Nanobody mutations against a mycobacterial ANTAR domain-containing protein

A phenylalanine on a helix is the landmark of this site on an ANTAR domain-containing protein from an unclassified Mycobacterium. Around it lie aliphatic side chains, several acidic residues, and a basic stretch where a helix runs into a loop. Nothing here has been assayed: structures and effects on binding are all model predictions.

Target sequence: MDGDARMLDRAEGVLIALRRCTIEAAFGEIVAASKRHRIPTLRIASALVALVQGAPPDDDATAAARYEWGTLLESLPVSSERVTPS

Starting nanobody: QVQLVESGGGLVQAGGSLRLSCAASGRTFSTVIMGWFRQAPGKERESVAAIKWSTGITHYADSVKGRFTISRDNSKNTVYLQMNSLKPEDTAVYYCAAESPDSTGLGDGFDYWGQGTQVTVSS

Computed backbone of the complex, before any changes:
Amino acid sequence: MDGDARMLDRAEGVLIALRRCTIEAAFGEIVAASKRHRIPTLRIASALVALVQGAPPDDDATAAARYEWGTLLESLPVSSERVTPS
Amino acid sequence: QVQLVESGGGLVQAGGSLRLSCAASGRTFSTVIMGWFRQAPGKERESVAAIKWSTGITHYADSVKGRFTISRDNSKNTVYLQMNSLKPEDTAVYYCAAESPDSTGLGDGFDYWGQGTQVTVSS
């Protein structure tokens, strides 16, 4: 799952929405983050997507994504829609 | 086994152009991203340009925007860097790099690197 380009596409979409930037800028930001933390681009992209969804694993990619985007994500409204679990 | 081989480096006068090529061999991997990096003597290696293999979208360092163009040829697993309006500050060893879907995070997040090609821009 984490090993395909769809995760990179999803992460780019997240950054486009949050930063109101071009897709090229979003791609470049993810690549720069990958270089800074020495974590593969697909892994750090997957971590960003997981952070936005609120279910990140506890690993190095998640820590890197929090470093890069944690403050940006804190400024967002959180969906409070409740679904009563059965 | 993947091997990246750069070519096209050399000596050029300021204002001139060069075209670098990087061929990937060992067709047993899929490529997510290919890019060009450079390292001048005494400086850290810096990203120059990157291309997302599946869609062809690109990113450039601010210092080369408008002067350099990265492109690809899917049929040859080859990436190119067209460098125009070269300046003495562009003098560096240029490296091709690639990330595969199963990268382990070595080499600045890229798991395959070429040996580099020297570009020297004389004033």
């Amino acid at each position: 799952m984490d090993g395909d380009a769809r995760m990179l596409d999803r992460a780019e979409g997240v950054l486009i929405a949050l930063r109101r930037c071009t897709i090229e800028a979003a791609f470049g930001e993810i690549v720069a983050a990958s270089k800074r933390h020495r974590i593969p681009t697909l892994r750090i992209a997957s971590a960003l997507v997981a952070l936005v969804q609120g279910a990140p694993p506890d690993d190095d990619a998640t820590a890197a994504a929090r470093y890069e985007w944690g403050t940006l994500l804190e400024s967002l409204p959180v969906s409070s829609e409740r679904v009563t679990p059965s | 086994q993947v091997q990246l081989v750069e070519s096209g480096g050399g000596l050029v006068q300021a204002g001139g152009s060069l075209r670098l090529s990087c061929a990937a061999s060992g067709r047993t991997f899929s490529t997510v991203i290919m890019g060009w990096f450079r390292q001048a003597p005494g400086k850290e290696r810096e990203s120059v340009a990157a291309i997302k293999w599946s869609t062809g979208i690109t990113h450039y360092a601010d210092s080369v925007k408008g002067r350099f163009t990265i492109s690809r040829d899917n049929s040859k697993n080859t990436v190119y860097l067209q460098m125009n309006s070269l300046k003495p500050e562009d003098t560096a060893v240029y490296y091709c790099a690639a990330e595969s879907p199963d990268s382990t995070g070595l080499g600045d997040g890229f798991d395959y690197w070429g040996q580099g090609t020297q570009v020297t821009v004389s004033s």

Numbering is sequential along each chain and follows no antibody scheme. All mutations are in the binder, and each variant is built on and compared with the running best.

At the start, binder Ile33 (CDR1) and Ala50, Lys52, Ile57 and His59 (CDR2) surround target Phe27. CDR3 meets the target loop around Pro40, and the framework meets target Lys35.

1. E99I and G109L are both in CDR3. Glu99 lies against target Pro40 and Thr41, hydrogen bonding to Thr41 and the backbone of Thr41 and Leu42; Gly109 skims the same loop. The pair is predicted to weaken affinity severely and is dropped. No reliable pose emerges. Isoleucine cannot make the glutamate's hydrogen bonds, a plausible cause, though the added leucine may contribute.

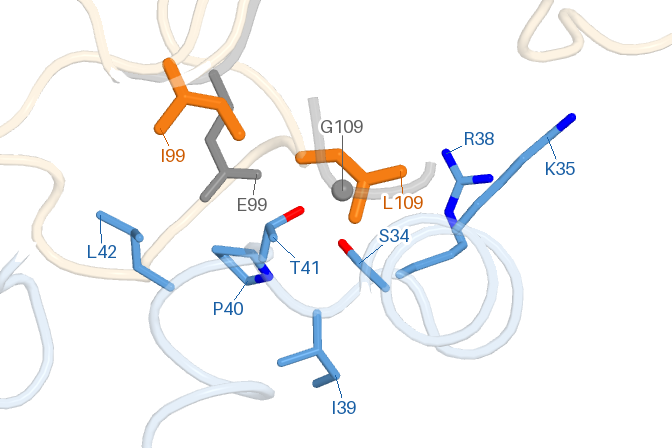
G109L and E99I near target Lys35, Arg38, Pro40, Thr41 and Leu42, with old side chains in gray, new ones in orange and target residues in blue. In every panel, a dashed line is a polar contact in that particular model; the text counts only contacts that most of the models share.

2. P101S and G109T change CDR3, where Pro101 rests on target Gly3 and Gly109 skims the loop. Put simply, the binder is predicted to stick much as before, and neither is kept. Ser101 only grazes the target, while Thr109 reaches target Lys35 and Arg38. Binder Ser103 leaves target Pro40, and binder Asp108 loses its salt bridge to target Arg38, so gains and losses may cancel.

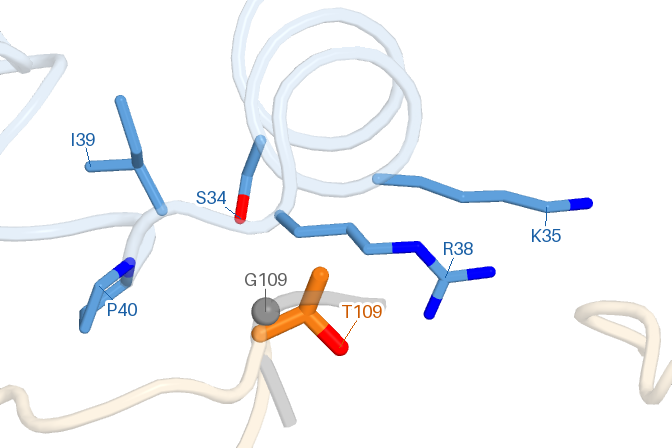
G109T beside target Ser34, Lys35, Arg38, Ile39 and Pro40.

3. T31I alters a CDR1 residue with no lasting target contact, and P101G removes the ring resting on target Gly3. The predicted outlook is neutral, and the starting design stays. Ile31 also stays clear, and Gly101 just brushes target Asp4 and Leu42. Binder Ser47 gains target Lys35 as binder Ser103 loses target Pro40. The proline appears dispensable here.

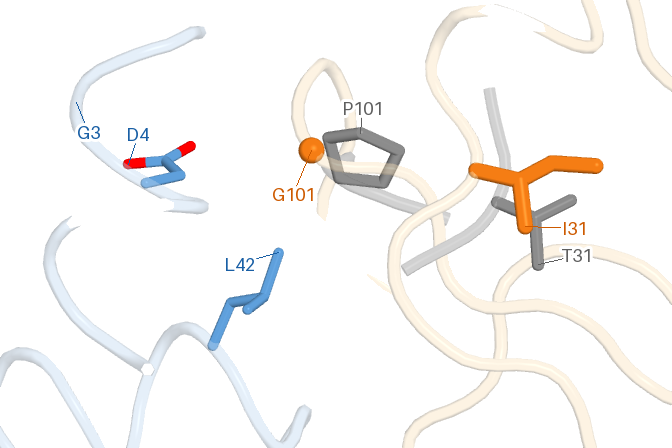
P101G and T31I, shown with target Gly3, Asp4 and Leu42.

4. K52E, E99L and D108Y replace charged residues. Lys52 touches target Leu8 and Phe27 and pairs with Asp9 and Glu12; Glu99 bonds to the target's Thr41 region; Asp108 pairs with target Arg38. With these mutations, the modelled hold loosens drastically, and they are discarded. The model finds no dependable pose. An acid facing the target's acids should repel, and leucine forfeits Glu99's hydrogen bonds, but the effects cannot be separated.

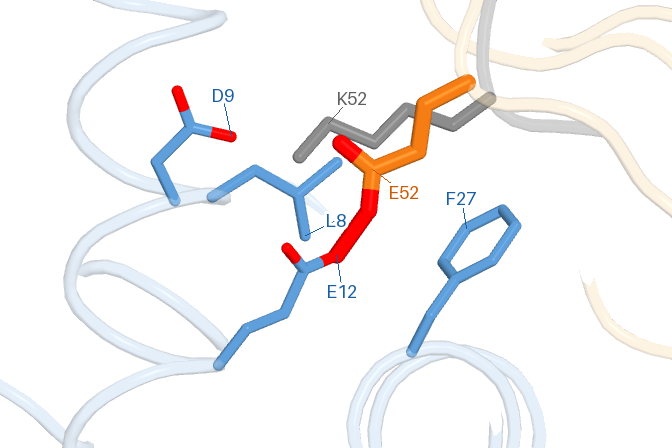
K52E beside target Leu8, Asp9, Glu12 and Phe27.

5. R27S changes a CDR1 arginine that makes no regular contact, and I57H changes a CDR2 residue lying on target Ile23 and Phe27. If both are made, binding is predicted to be better, and this becomes the running best. Binder Ser27 stays clear. His57 keeps the isoleucine's partners and adds target Glu24, to which binder Thr58 now hydrogen bonds. Binder Ser47 gains target Lys35, while binder Ala50 and His59 leave target Phe27. A polar ring plausibly suits this border between hydrophobic and acidic surface, though R27S may also contribute.

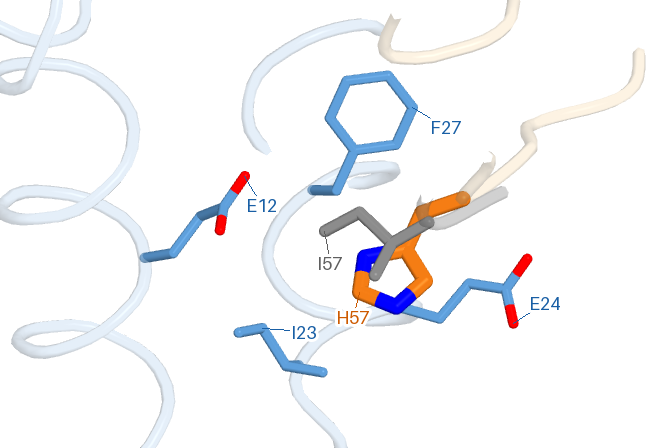
I57H beside target Glu12, Ile23, Glu24 and Phe27.

6. T58Y replaces the threonine hydrogen bonded to target Glu24, and D108S shortens a residue that now only grazes target Arg38. As for this pair, the binder is predicted to end up binding far worse, so it is set aside. Tyr58 makes only glancing contact, and binder His57 also loses target Glu24. Ser108 still grazes the arginine. The lost Glu24 bonds are the likelier cause, as tyrosine holds its hydroxyl much farther from the backbone.

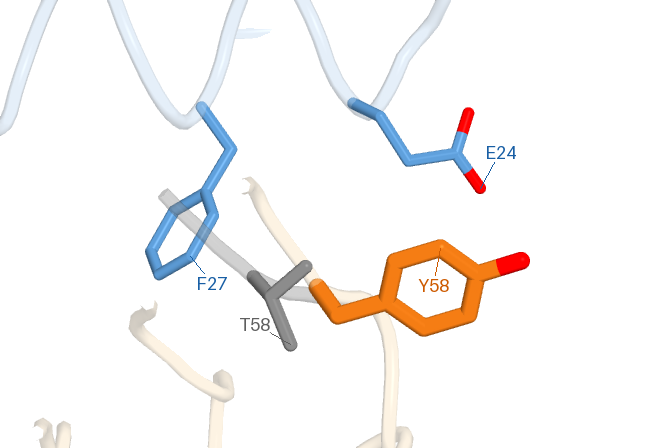
T58Y beside target Glu24 and Phe27.

7. V32L lengthens a CDR1 side chain touching target Leu42, and G105N adds one where CDR3 brushes target Pro40 and Arg43. The pair is predicted to improve affinity and is carried forward. Leu32 reaches both target Leu8 and Leu42, while Asn105 only skims Pro40. Fuller hydrophobic packing between the target's leucines is a reasonable explanation, although neither mutation is tested alone.

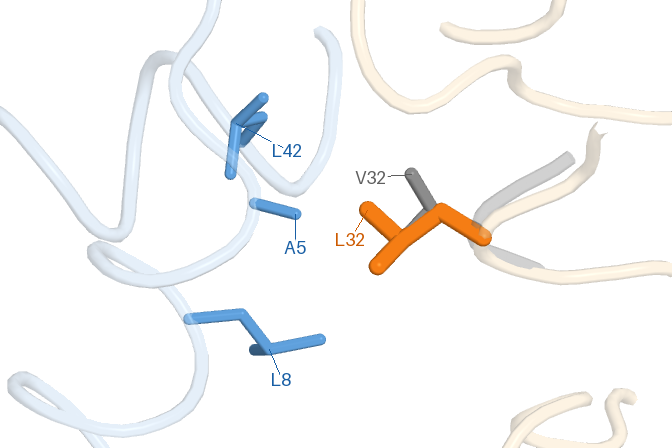
V32L beside target Ala5, Leu8 and Leu42.

8. I51W enlarges a CDR2 residue at the fringe of target Phe27, and E99D shortens the acid bonded to target Thr41 and Leu42. Put simply, the binder is expected to stick far less tightly, and both are dropped. No trustworthy pose is found. Aspartate may fall short of the target backbone, and tryptophan may disturb CDR2 itself.

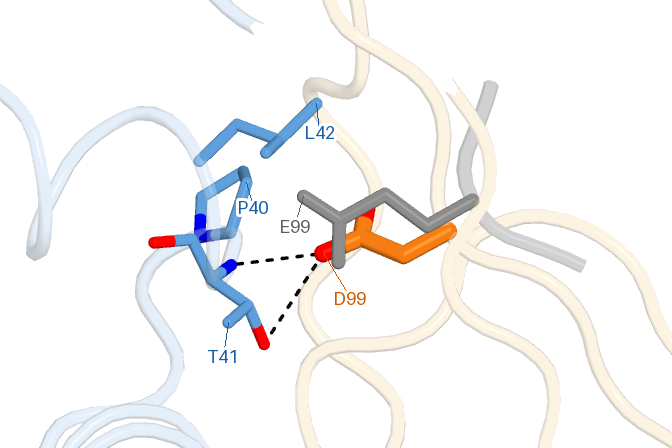
E99D beside target Pro40, Thr41 and Leu42.

9. I33F, G109L and F110K come together. Ile33 touches target Phe27 and Thr41, Gly109 skims the target loop, and Phe110 in CDR3 lies on target Lys35. The predicted outlook is negative, so the running best stays. The pose shifts: Phe33 meets target Phe27, Val31 and Lys35, Leu109 meets target Leu42, and Lys110 has no lasting partner. Binder His57 loses target Glu24 and Phe27. Added bulk may push the binder off its seat, and lysine is an unpromising neighbor for target Lys35.

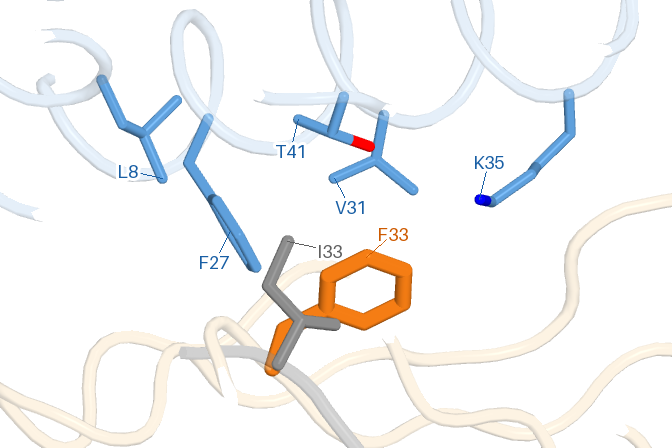
I33F beside target Leu8, Phe27, Val31, Lys35 and Thr41.

10. T58E replaces the hydrogen bond partner of target Glu24, and G109I adds bulk beside target Ile39, Pro40 and Thr41. With these, the computed hold loosens sharply, and neither is kept. Ile109 gains target Ser34, Lys35 and Arg38, but Glu58 only brushes Glu24, and binder His57 leaves target Phe27. Trading a hydroxyl for a like charge opposite Glu24 probably outweighs the new packing.

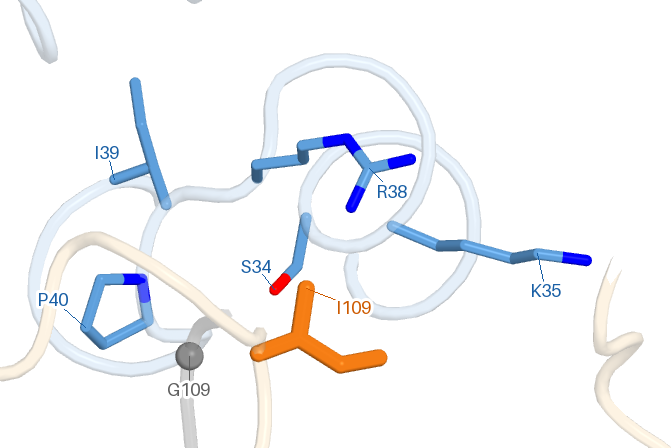
G109I beside target Ser34, Lys35, Arg38, Ile39 and Pro40.

11. S100T and L106I are conservative CDR3 mutations. Ser100 has no regular contact, and Leu106 grazes target Arg43. If they are made, binding is predicted to be better, and the variant becomes the running best. Neither new residue holds a target contact, so the interface does not explain the gain. Beta-branched side chains might steady the loop, but that is conjecture.

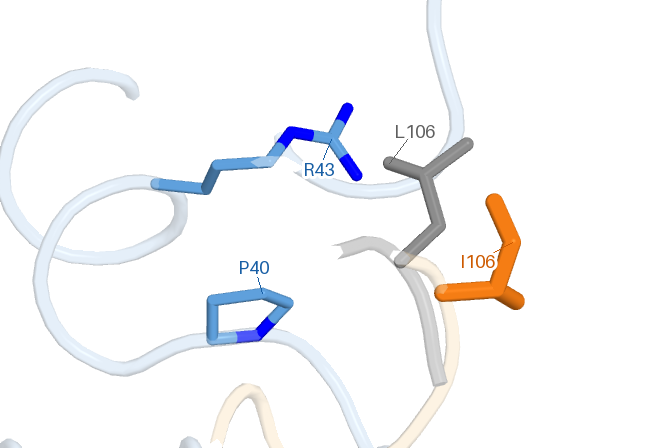
L106I, shown with target Pro40 and Arg43.

12. S103D and N105S alter CDR3, where Ser103 currently has no lasting partner and Asn105 skims target Pro40. As for these, the binder is predicted to bind about as well as before, and they are not kept. Asp103 touches target Met1, Ser105 still skims Pro40, and binder Leu32 loses target Leu42. A contact with the probably mobile chain end may be worth little.

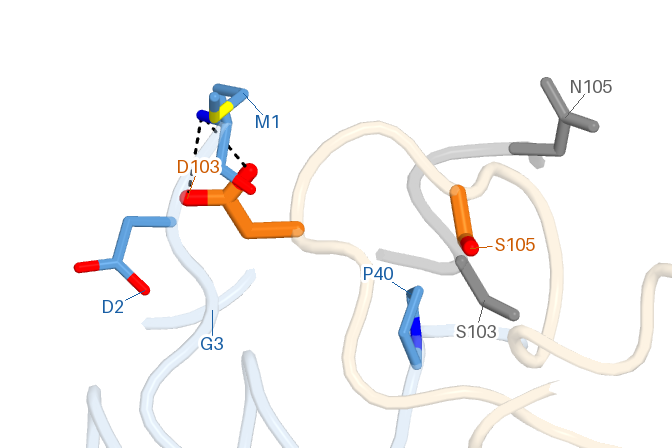
S103D and N105S near target Met1, Asp2, Gly3 and Pro40, with the old binder laid onto the new pose.

13. H57W enlarges the ring against target Ile23, Glu24 and Phe27, and G107F adds a ring where CDR3 brushes target Arg38, Ile39 and Pro40. The pair is predicted to weaken affinity and is dropped. Trp57 keeps the histidine's partners and adds target Glu12, while Phe107 only grazes Arg38. The contacts do not account for the loss; the loop may need glycine's flexibility, or tryptophan may fit less comfortably.

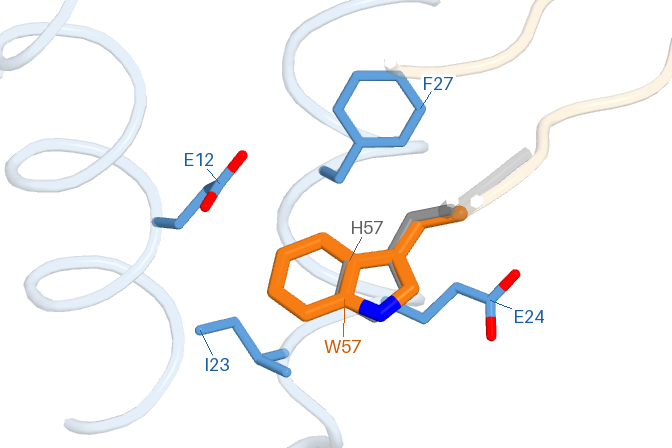
H57W beside target Glu12, Ile23, Glu24 and Phe27.

14. H57I, P101S and F110Y are combined. His57 touches target Ile23, Glu24 and Phe27, Pro101 now rests on target Ala5, and Phe110 lies on target Lys35. Put simply, the binder is predicted to stick less tightly, and the running best stays. Ile57 keeps the same partners, but binder Thr58 loses its hydrogen bonds to target Glu24. Ser101 and Tyr110 make only light contact. This suggests histidine helps position its neighbor, though the other mutations may share the cost.

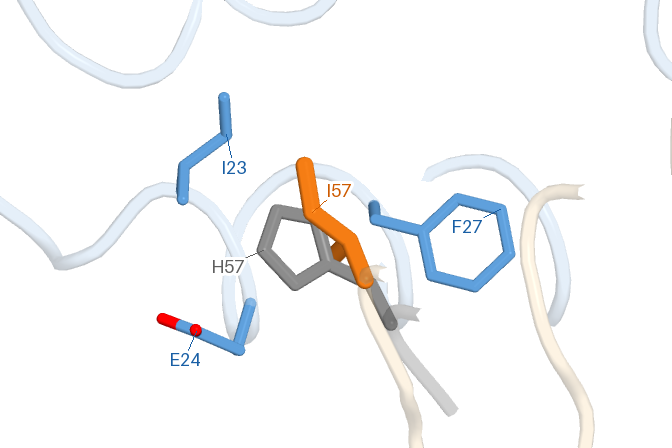
H57I beside target Ile23, Glu24 and Phe27.

15. I33Y and K52D change residues flanking target Phe27. Ile33 also touches target Thr41, and Lys52 forms salt bridges with target Asp9 and Glu12. The predicted outlook is strongly negative, and both are discarded. The model cannot place the binder reliably. As in variant 4, an acid faces the target's acidic patch, and tyrosine may also crowd the center of the site.

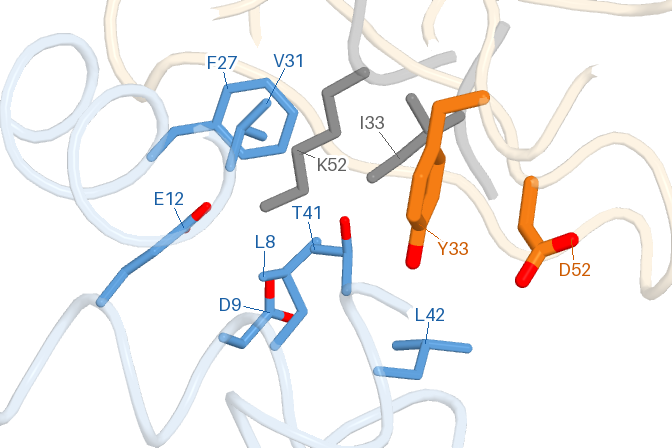
I33Y and K52D near target Leu8, Asp9, Glu12, Phe27 and Thr41.

16. T31I, D108Y and F110V come together. Thr31 has no regular contact, Asp108 skims the target loop around Arg38, and Phe110 lies on target Lys35. With these, the modelled hold tightens greatly, giving a new running best. Ile31 stays clear, Tyr108 lies against target Arg38, and Val110 only grazes Lys35. Binder Glu99 gains a salt bridge to that lysine, and binder Ser103 meets target Pro40 and Arg43. Tyrosine may offer the arginine a cation–pi partner while the smaller valine lets Glu99 reach the lysine, but no mutation is isolated. D108Y was also in variant 4, where its companions probably masked any benefit.

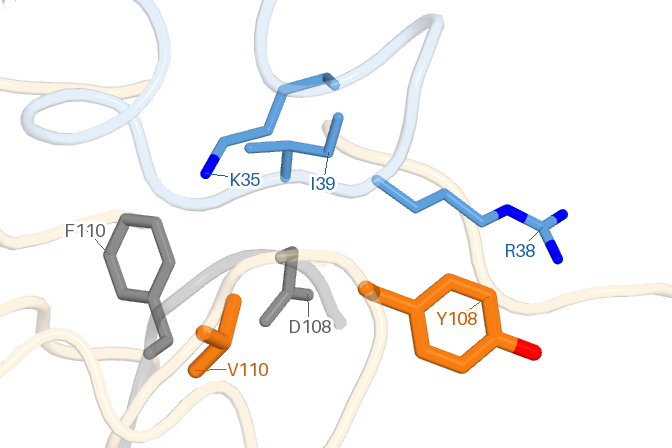
D108Y and F110V beside target Lys35, Arg38 and Ile39.

17. H59F replaces a histidine that touches target Gly28 and Val31 and hydrogen bonds to the Gly28 backbone; Y108K replaces the ring against target Arg38. If both are made, binding is predicted to be far poorer, so neither is kept. Phe59 touches target Phe27, Gly28 and Ala32 but cannot make that bond. Lys108 moves to target Arg43, binder Ser103 loses its contacts, and binder Asn105 loses a hydrogen bond to the target Arg38 backbone. A positive charge among arginines may unsettle CDR3.

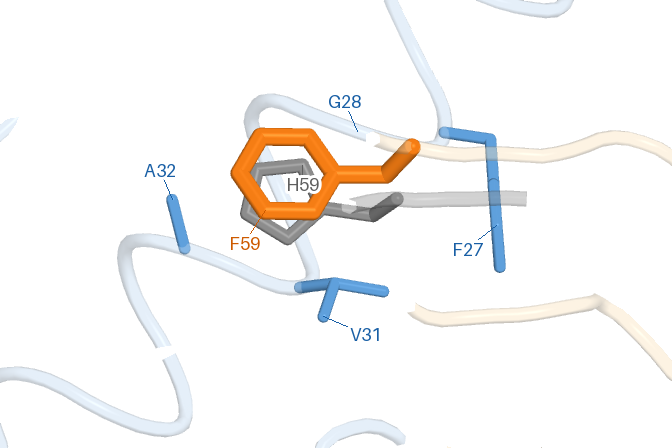
H59F beside target Phe27, Gly28, Val31 and Ala32.

18. H57I replaces the ring against target Ile23, Glu24 and Phe27, and E99D shortens the acid linking target Lys35 and Thr41. As for this pair, the binder is predicted to end up binding far worse, and it is dropped. Asp99 keeps the salt bridge and the bond to the Thr41 side chain but misses its backbone. Ile57 keeps its partners, yet binder Thr58 and His59 lose their backbone-mediated bonds with target Glu24 and Gly28, respectively. Both mutations plausibly erode the hydrogen bonding, echoing variants 8 and 14.

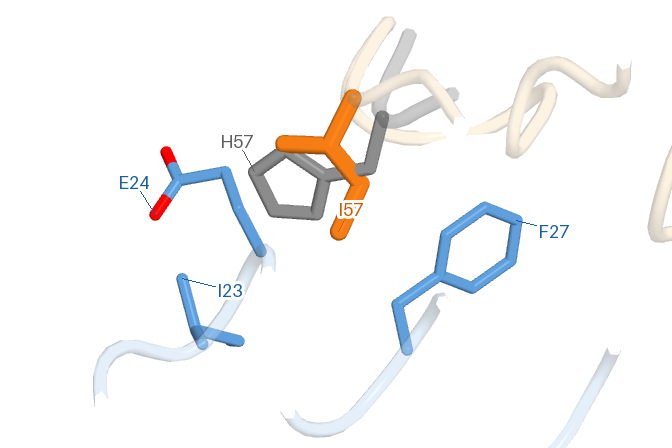
H57I, shown with target Ile23, Glu24 and Phe27.

The best design overall is variant 16, carrying R27S, T31I, V32L, I57H, S100T, G105N, L106I, D108Y and F110V. It is predicted to bind far better than the start, and its modelled interface is confident.

Final nanobody: QVQLVESGGGLVQAGGSLRLSCAASGSTFSILIMGWFRQAPGKERESVAAIKWSTGHTHYADSVKGRFTISRDNSKNTVYLQMNSLKPEDTAVYYCAAETPDSTNIGYGVDYWGQGTQVTVSS

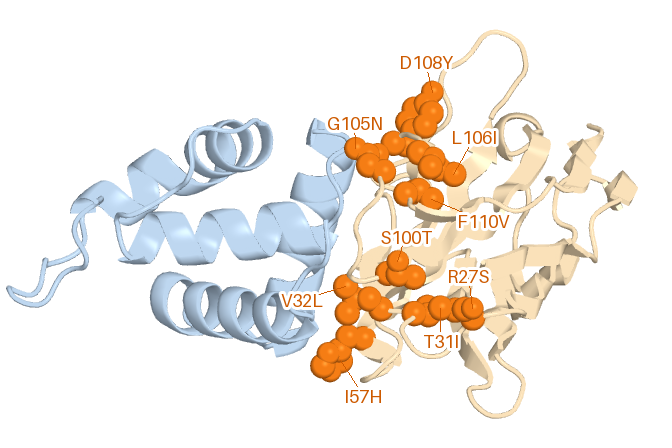
The final complex, with the target in pale blue, the binder in pale orange and side chains that differ from the start as orange spheres.

The predictions favor a compact hydrophobic center held by well-placed polar groups, although the evidence comes from combined mutations. At the center, they favor binder Ile33 against target Phe27 and Thr41, and Leu32 between target Leu8 and Leu42. The target's acidic side is best met by a positive Lys52 at Asp9 and Glu12, with binder His57 and the small hydroxyl of Thr58 at Glu24. Binder His59 supplies a hydrogen bond to the target Gly28 backbone.

On the basic side, the predictions favor a full-length glutamate at binder position 99 to span target Lys35 and Thr41, and tyrosine at 108 against target Arg38, together with valine at 110. The Arg38 backbone bonds to binder Asn105 and Gly109, and its side chain pairs with framework Glu44.

The predictions disfavor variants with acids at binder positions 52 or 58, lysine at 108 or 110, aromatics at 33 or 58, large aliphatics at 109, or a shorter or nonpolar residue at 99. Extra packing does not appear to repay the loss of a hydrogen bond or salt bridge at these anchors.